Client: The target is an RpiB/LacA/LacB family sugar-phosphate isomerase from unclassified Chloroflexota, possibly just one domain of it.

Target sequence: MKVGIAADHAGHDLKTAIEKHLRAKGFDVRAYGPPPDPEDDYPVIARVLGDALRRGEVERAIFCCGSGIGPAVALNKMPGIRAAIVDNEWSARDAVTHVDVNVITLGERVIGEELAKSCVDAYLEARPDGGRHERRRKQIAELERATSGSPARSESTSRVTTSG

Starting minibinder: SMSLEEYIKLFKETGETSVAYQILFKLVENGDPEGIQELLEEIDRMGLAKKYPELVRHVRYKKKKVERKLRNQ

Structure prediction before any mutation:
């Protein structure tokens, strides 16, 4: 699995620790964003990471920051991005199984390094559940299309068979 | 990660500012102010400087910051 990771300056140490943890576990970890600089705004970094997800450069992503809140808001403005703030293993797993979250945000001021590693492990191990959860994810996608004013892009099929 | 050259190709194809920022961030990490200047010139050649003045300001800011850091080595 290709995993993207980014941070603002407040989450840099946590990003470094998670990068090391995941590389030691054999993940293909791809880093985004700048070296730490308080002048770098998290919405710019979030867009870099989110667009990498949308291009398929990575399959899941992690954003480390002070609280996790701002980057999650910014990421959720981007089409096809489902971001969740995570501070425990249950929420990390639920974010994937129920919602098919593709970005989690972690607050360095909120959780310690060892808990963050546990959350990331649960997040990356989890897979989406079907049934009612898939139906609800389709409703989230419909809400996104309705509020953007643009038609939803569905998977294209060139075969439409009609008998008149 | 994609290489710097792959990102430059992608930027030339799409004109997306998020790609320009990723190029900038890699150049900052590499301590390469001449590469940052080349990025600024490419933004100009593509006709994007007027459309994205904040991108231009960030690129110039980062070039100055990298140059300052190199002088302090």
């Amino acid at each position: 699995m290709k995993v993207g990771i980014a941070a603002d300056h407040a989450g840099h140490d946590l990003k470094t620790a998670i990068e090391k943890h995941l590389r030691a576990k054999g993940f293909d970890v791809r880093a985004y964003g700048p070296p730490p600089d308080p002048e770098d705004d998290y919405p710019v970094i979030a867009r870099v990471l989110g667009d990498a997800l949308r291009r398929g450069e990575v399959e899941r992503a992690i954003f480390c920051c002070g609280s996790g809140i701002g980057p999650a808001v910014a990421l959720n403005k981007m089409p096809g991005i489902r971001a969740a703030i995570v501070d425990n293993e249950w929420s990390a797993r639920d974010a994937v199984t129920h919602v098919d979250v593709n970005v989690i945000t972690l607050g360095e001021r909120v959780i310690g390094e060892e808990l963050a590693k546990s959350c990331v492990d649960a997040y990356l191990e989890a897979r989406p559940d079907g049934g009612r959860h898939e139906r609800r994810r389709k409703q989230i996608a419909e809400l996104e299309r309705a509020t953007s004013g643009s038609p939803a892009r569905s998977e294209s099929t060139s075969r439409v068979t009609t008998s008149g | 990660s994609m290489s710097l050259e792959e990102y430059i190709k992608l930027f030339k194809e799409t004109g997306e500012t998020s790609v320009a920022y990723q190029i900038l961030f890699k150049l900052v990490e590499n301590g390469d102010p001449e590469g940052i200047q080349e990025l600024l010139e490419e933004i100009d050649r593509m006709g994007l400087a007027k459309k994205y003045p904040e991108l231009v300001r960030h690129v110039r800011y980062k070039k100055k910051k990298v140059e300052r850091k190199l002088r302090n080595q």

Consultant: Every structure and binding outcome here is computed, not measured in an experiment.

Client: The first trial swaps in L10E, F25W and H58Y. The binder's L10 rests on target R55, F25 lies against target G33 and P34, and H58 has no steady contact. Could these cost the binder some grip?

Consultant: Yes, the predicted grip loosens greatly. No reliable binding position emerges, so the contacts cannot show which swap is responsible. The starting design remains the parent sequence.

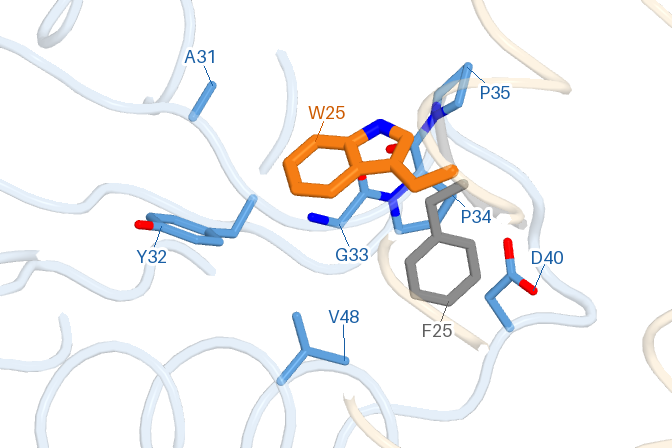
F25W overlaid on the earlier pose near target G33, P34 and V48, with the old side chain gray, the new one orange and target residues blue. Each close-up shows one of several predicted models, with close polar atoms joined by dashes; some don't hold up in repeat predictions, and the text doesn't count them.

Client: Next come F25W, K50D and Y61R. Binder K50 has no steady contact, while Y61 hydrogen-bonds to target D37 and leans on E39. Do they impair binding?

Consultant: No, predicted binding improves, and this becomes the parent sequence. W25 keeps target G33 and P34 and also reaches helix residues V44, I45 and V48. D50 stays clear of the target, and R61 only grazes its E39. The larger ring covering more nonpolar surface is a plausible cause, though the swaps arrive together.

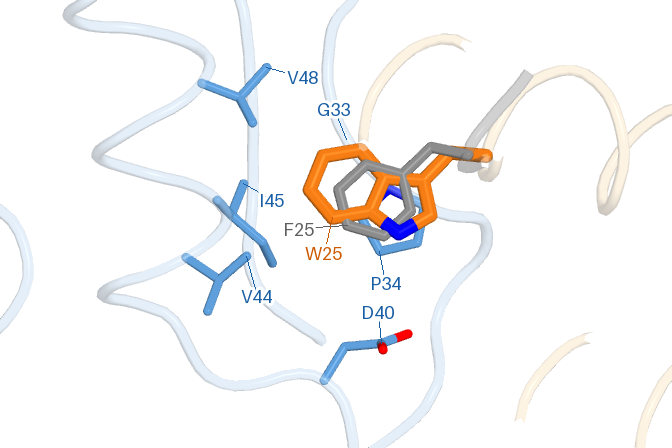
F25W beside target G33, P34, V44, I45 and V48.

Client: Binder E16 forms a salt bridge with target R55, and Y21 sits on target V44. Tell me whether E16L with Y21K affects binding.

Consultant: It seems to: predicted binding weakens sharply, with no dependable pose. Leucine cannot pair with arginine, and lysine brings charge to a nonpolar patch, so either could contribute.

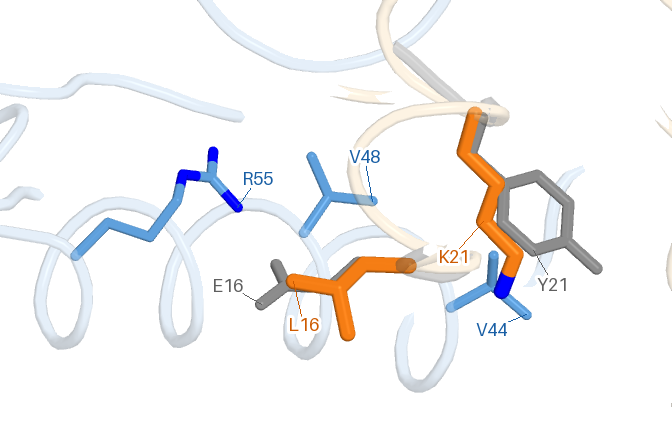
Y21K and E16L overlaid on the earlier pose near target V44, V48 and R55.

Client: Binder L10 touches target R55, and R61 grazes E39. Q22 hydrogen-bonds to the backbone of target A31 and G33 and rests on Y32. With L10T, Q22E and R61Y, should we expect improvement?

Consultant: No, expect a large decline. T10 loses contact, and E22 trades its backbone bonds for packing on target V48, probably because glutamate lacks glutamine's hydrogen-bond donor. Y61 regains target D37, but the binder's M2 and Y7 release E57, and its V28 leaves P35.

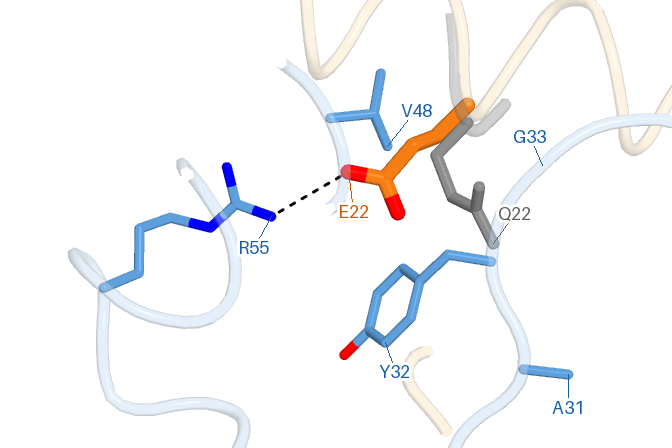
Q22E among target A31, Y32, G33, V48 and R55.

Client: Binder S18 sits against target V48 and hydrogen-bonds to D51 and R55, while K65 pairs with target D37 and E39. Could S18N and K65R loosen the grip?

Consultant: Yes, the modelled grip is far looser, and the binder adopts a different pose. R65 keeps the salt bridges, but N18 lands on target R30 and Y32. Asparagine may be too bulky for serine's snug site.

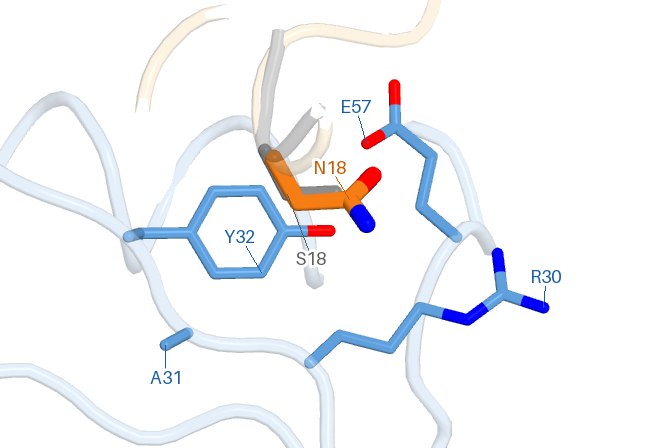
S18N near target R30 and Y32, with the old binder overlaid on the new pose.

Client: Binder T17 only brushes target R47, as V19 does R55. Do T17S and V19I impair binding?

Consultant: No, they improve computed binding, and both enter the parent sequence. S17 hydrogen-bonds to target R47, and I19 settles against R55, although binder L10 eases off that arginine. Serine may orient its hydroxyl more freely, while isoleucine reaches farther than valine.

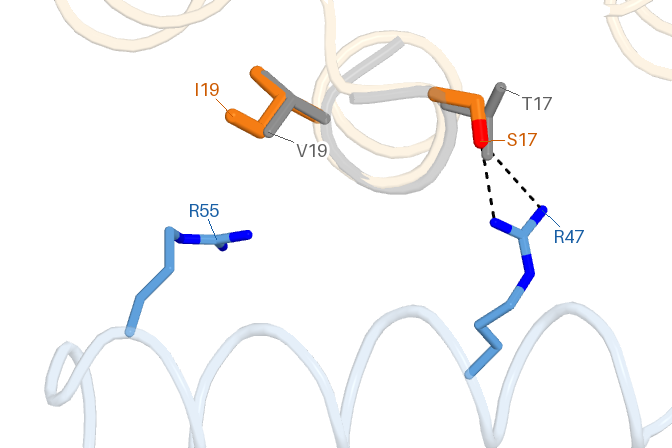
T17S and V19I with target R47 and R55.

Client: Binder S17 now bonds to target R47, Q22 to the A31 and G33 backbone, and W25 spans the patch from G33 to V48. Tell me whether S17E, Q22D and W25Y affect binding.

Consultant: They seem to: predicted binding weakens. E17 and D22 form salt bridges with target R47 and R55 respectively, but the backbone bonds vanish, binder I19 leaves R55, and Y25 retains only G33 and P34. The new charge pairs apparently cannot make up for those losses.

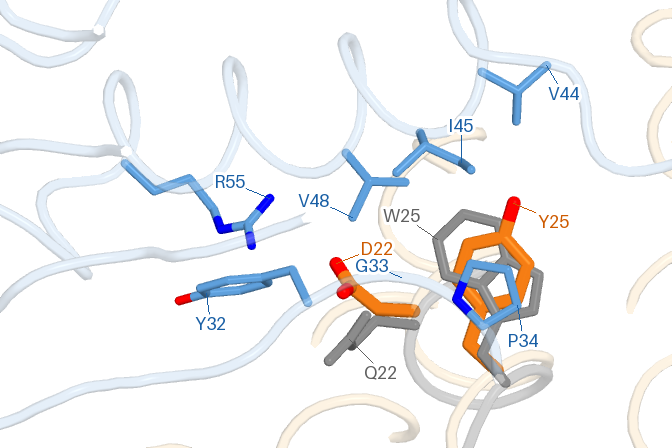
W25Y and Q22D near target G33, P34, V48 and R55.

Client: Binder E16 pairs with target R55, and Y21 covers V44 and V48. If we introduced E16K and Y21D, should the binder improve?

Consultant: No, expect a steep decline, with no trustworthy pose. Lysine would face a like charge, and aspartate would meet nonpolar valines. These positions change together in both their trials, so their effects cannot be separated.

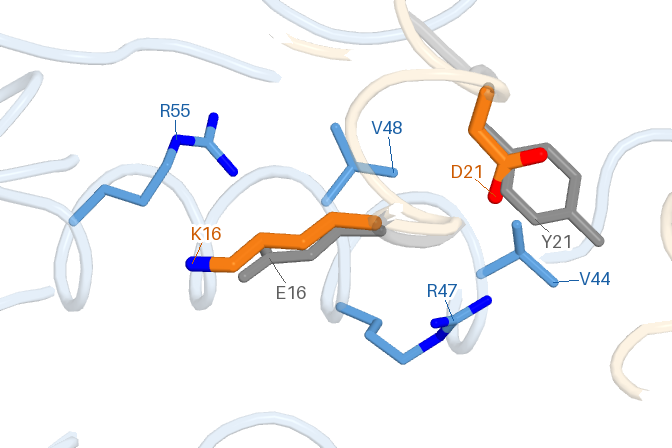
Y21D and E16K overlaid on the earlier pose near target V44, V48 and R55.

Client: Binder S1 skims target R30, and K62 forms salt bridges with target D37 and D40. Could S1G and K62R cost some grip?

Consultant: Yes, the predicted grip loosens. G1 still skims R30, and R62 keeps the bridges while adding a hydrogen bond to the backbone of target P35. However, binder K65 loses target E39. The bulkier arginine may disturb its neighbor, though the contacts leave the cause unclear.

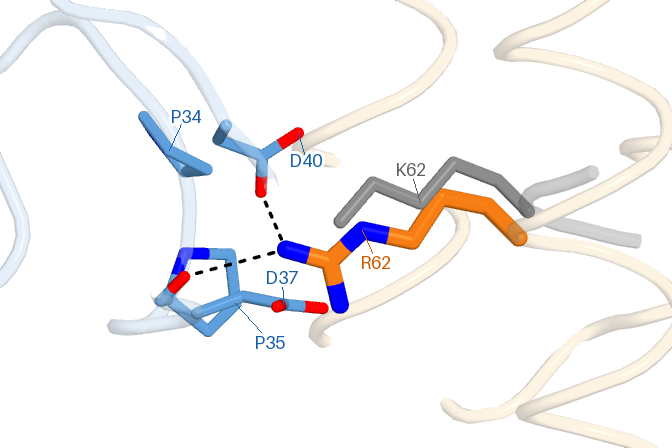
K62R beside target P34, P35, D37 and D40.

Client: Binder Y7 rests on target E57 and hydrogen-bonds to it, while E54 just reaches target V44. Do Y7L and E54R impair binding?

Consultant: Yes, modelled binding is badly impaired. Neither new residue holds a contact, binder M2 leaves target E57, and binder Q22 loses its backbone bonds. Leucine lacks tyrosine's hydroxyl and reach, which may unseat this edge of the interface.

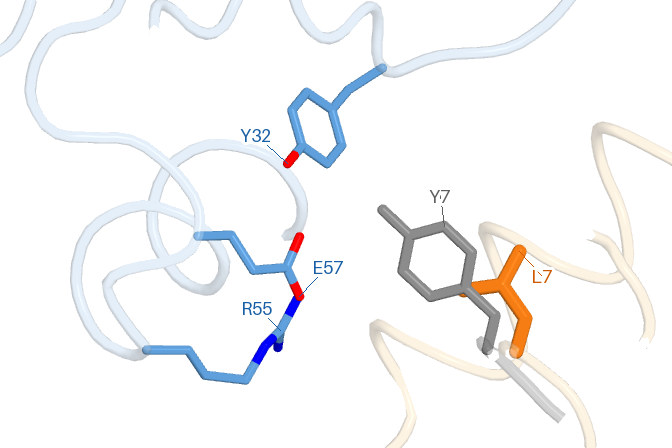
Y7L near target Y32, R55 and E57.

Client: Binder M2 lies against target E57, and K62 bridges to D37 and D40. Tell me whether M2H and K62H affect binding.

Consultant: They seem to: computed binding is much weaker. H2 still touches E57, but H62 manages only a hydrogen bond to D40, and binder K65 loses target E39. Short, mostly neutral histidine is probably a poor substitute for lysine at this acidic loop.

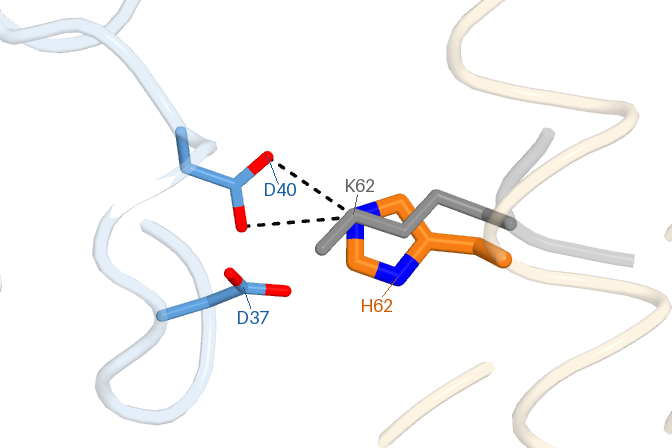
K62H with target D37 and D40.

Client: Binder I19 rests on target R55, and in the present parent sequence R61 forms salt bridges with target E39 and D40. Should we expect improvement from I19L and R61M?

Consultant: No, expect a decline. L19 still meets R55, but M61 has no lasting contact, and binder Y7 stops packing against target E57. Removing a positive charge from beside the acidic loop is the likelier cause.

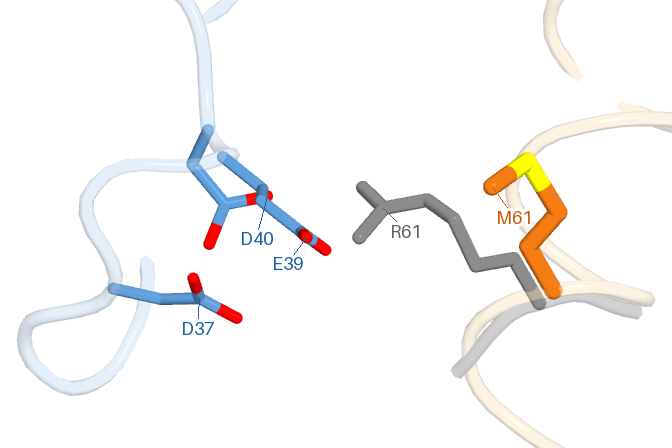
R61M near target D37, E39 and D40.

Client: Binder L10 now only grazes target R55 and E57, while S18 nestles against V48 and D51, hydrogen-bonding to the latter. Could L10E and S18P loosen the grip?

Consultant: Yes, the predicted grip loosens. E10 pairs with target R55 but sits near the like-charged E57, and binder I19 leaves R55. P18 keeps the packing without the hydrogen bond. Both charge repulsion and the missing hydroxyl may matter.

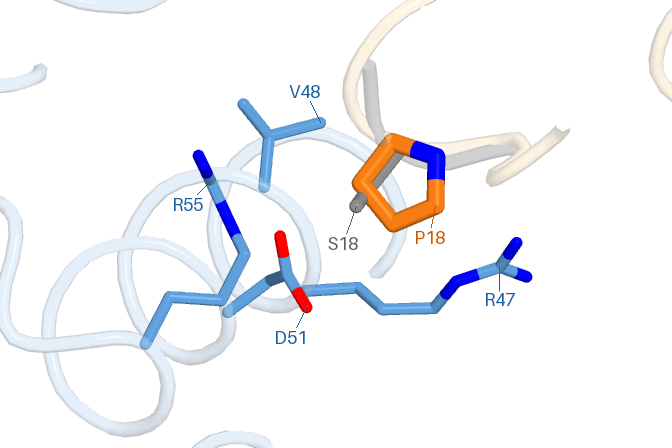
S18P among target R47, V48, D51 and R55.

Client: Binder Q22 bonds to the target's A31 and G33 backbone and touches Y32, while E54 brushes V44. Do Q22F and E54D impair binding?

Consultant: No, predicted binding is left about as it was, and the parent sequence stays. F22 lies against target Y32 and V48, and D54 has no steady contact. Binder W25 gains target Y32 and binder E29 gains P35, while M2 leaves E57. Added packing may offset the lost hydrogen bonds.

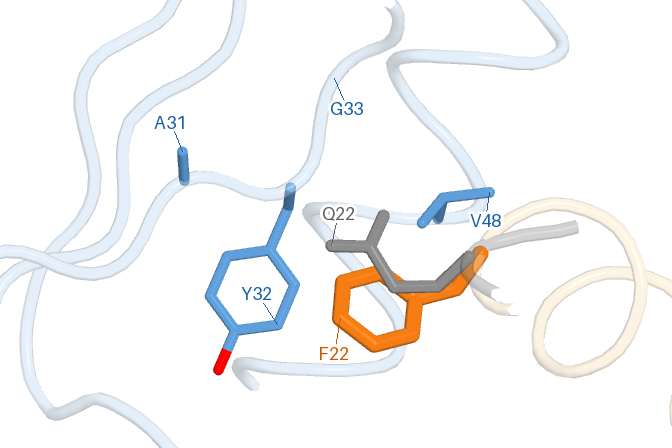
Q22F beside target A31, Y32, G33 and V48.

Client: Neither K26 nor H58 of the binder touches the target steadily. Tell me whether K26M and H58Y affect binding.

Consultant: They seem to: predicted binding improves, and both join the parent sequence. M26 remains out of contact, while Y58 rests on target D40 and hydrogen-bonds to it. Tyrosine's longer reach likely helps, though an indirect effect of M26 is possible. H58Y and F25W both feature in the first trial's poor result, which casts suspicion on L10E there.

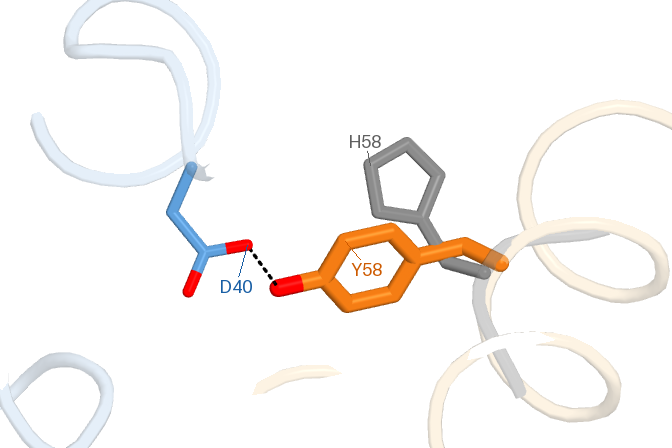
H58Y with target D40.

Client: Binder L10 skims target R55 and E57, and S17 hydrogen-bonds to target R47. If we introduced L10A and S17L, should we expect improvement?

Consultant: No, expect no meaningful change, so neither is kept. A10 loses contact, and L17 lies along R47. Leucine's packing may stand in for the hydrogen bond, and L10 seems to contribute little by now.

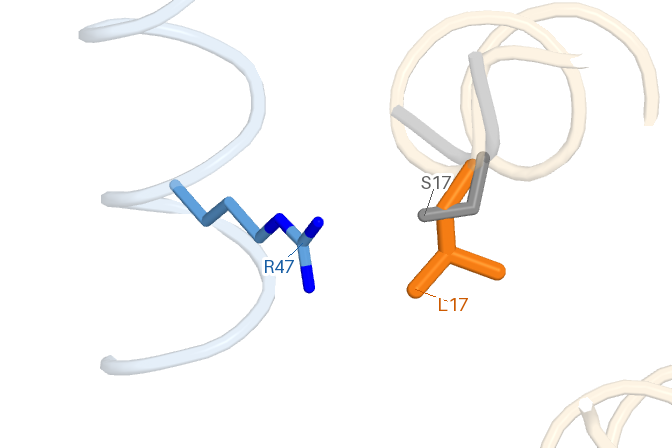
S17L with target R47.

Client: Binder S3 has no steady contact, while W25 covers target G33, P34, V44, I45 and V48. Could S3T and W25Y cost some grip?

Consultant: Yes, the modelled grip loosens. T3 stays out of contact, and Y25 loses V44 and I45. As in the earlier trial with W25Y, the smaller ring seems unable to span the whole patch.

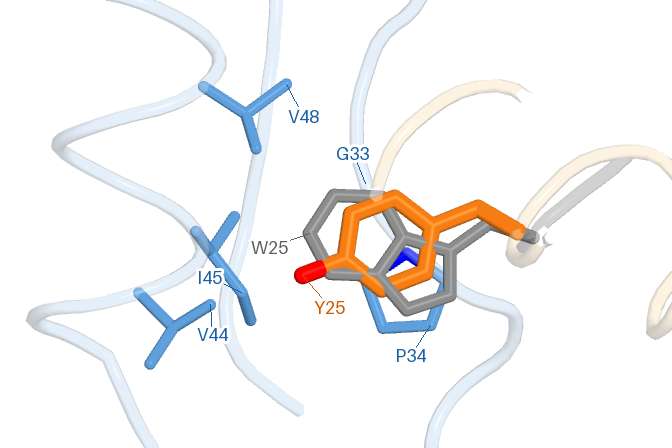
W25Y beside target G33, P34, V44, I45 and V48.

Client: Binder S17 bonds to target R47, and E29 rests on target P35. Do S17Q and E29K impair binding?

Consultant: Yes, predicted binding is impaired. Q17 touches R47 without a hydrogen bond, K29 hardly reaches P35, and binder I19 leaves target R55. That last loss also accompanies S17E, so long polar side chains here may nudge the helix.

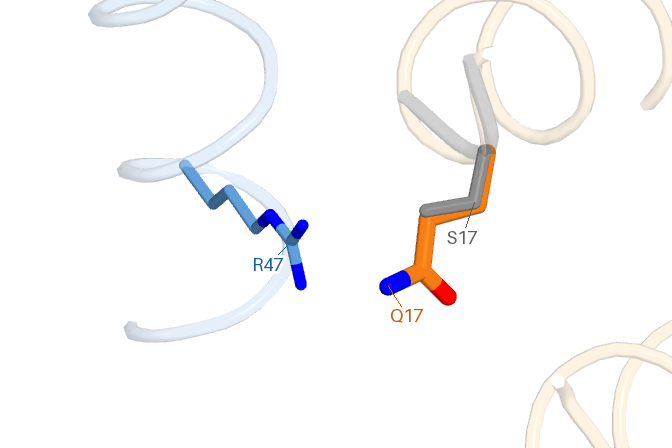
S17Q with target R47.

Client: Binder W25 fills the target's nonpolar patch, and K65 pairs with target D37 and E39. Tell me whether W25P and K65R affect binding.

Consultant: They seem to: computed binding weakens drastically, and no convincing pose remains. Proline removes the large aromatic ring and probably distorts the binder's second helix. K65R appears in both this variant and an earlier, much poorer one, so it may share the blame.

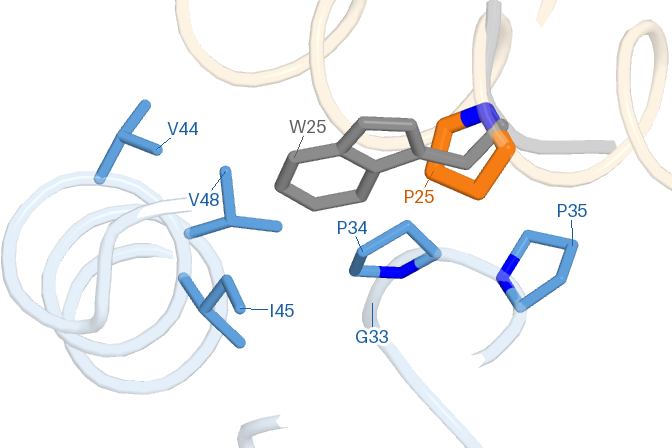
W25P overlaid on the earlier pose near target G33, P34, V44, I45 and V48.

Client: Which design is best overall?

Consultant: The parent sequence carrying T17S, V19I, F25W, K26M, K50D, H58Y and Y61R. Its interface is modelled with confidence, and it is predicted to bind far better than the starting design.

Final sequence: SMSLEEYIKLFKETGESSIAYQILWMLVENGDPEGIQELLEEIDRMGLADKYPELVRYVRRKKKKVERKLRNQ

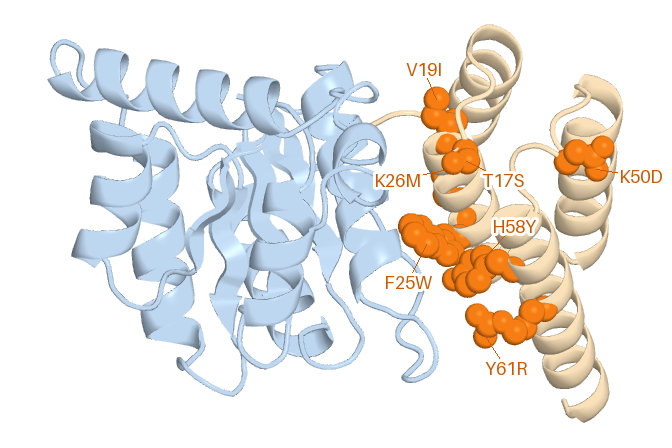
The final complex, with the target pale blue, the binder pale orange and side chains that differ from the start as orange spheres.

Client: What does this target want from a binder?

Consultant: The predictions favor a nonpolar center flanked by matched polar contacts, though no swap is tested alone. In the center, tryptophan at binder position 25 spans target G33, P34, V44, I45 and V48, with binder Y21 alongside. Position 22 suits glutamine for backbone bonding or phenylalanine for packing.

At the target's acidic loop of D37, E39 and D40, they favor arginine at binder position 61, lysines at 62 and 65, and a hydrogen-bonding tyrosine at 58. On the other flank, they favor a small serine at 18 for target D51, glutamate at 16 and isoleucine at 19 for R55, serine or leucine at 17 for R47, and tyrosine at 7 for E57.

The predictions argue against charges at binder position 21, acids at 10 or 22, smaller rings at 25, proline at 18 or 25, and giving up the positive charges facing the acidic loop. Even arginine for lysine at 62 or 65 deserves caution, and an added salt bridge does not ensure better predicted binding when packing or hydrogen bonds are lost with it.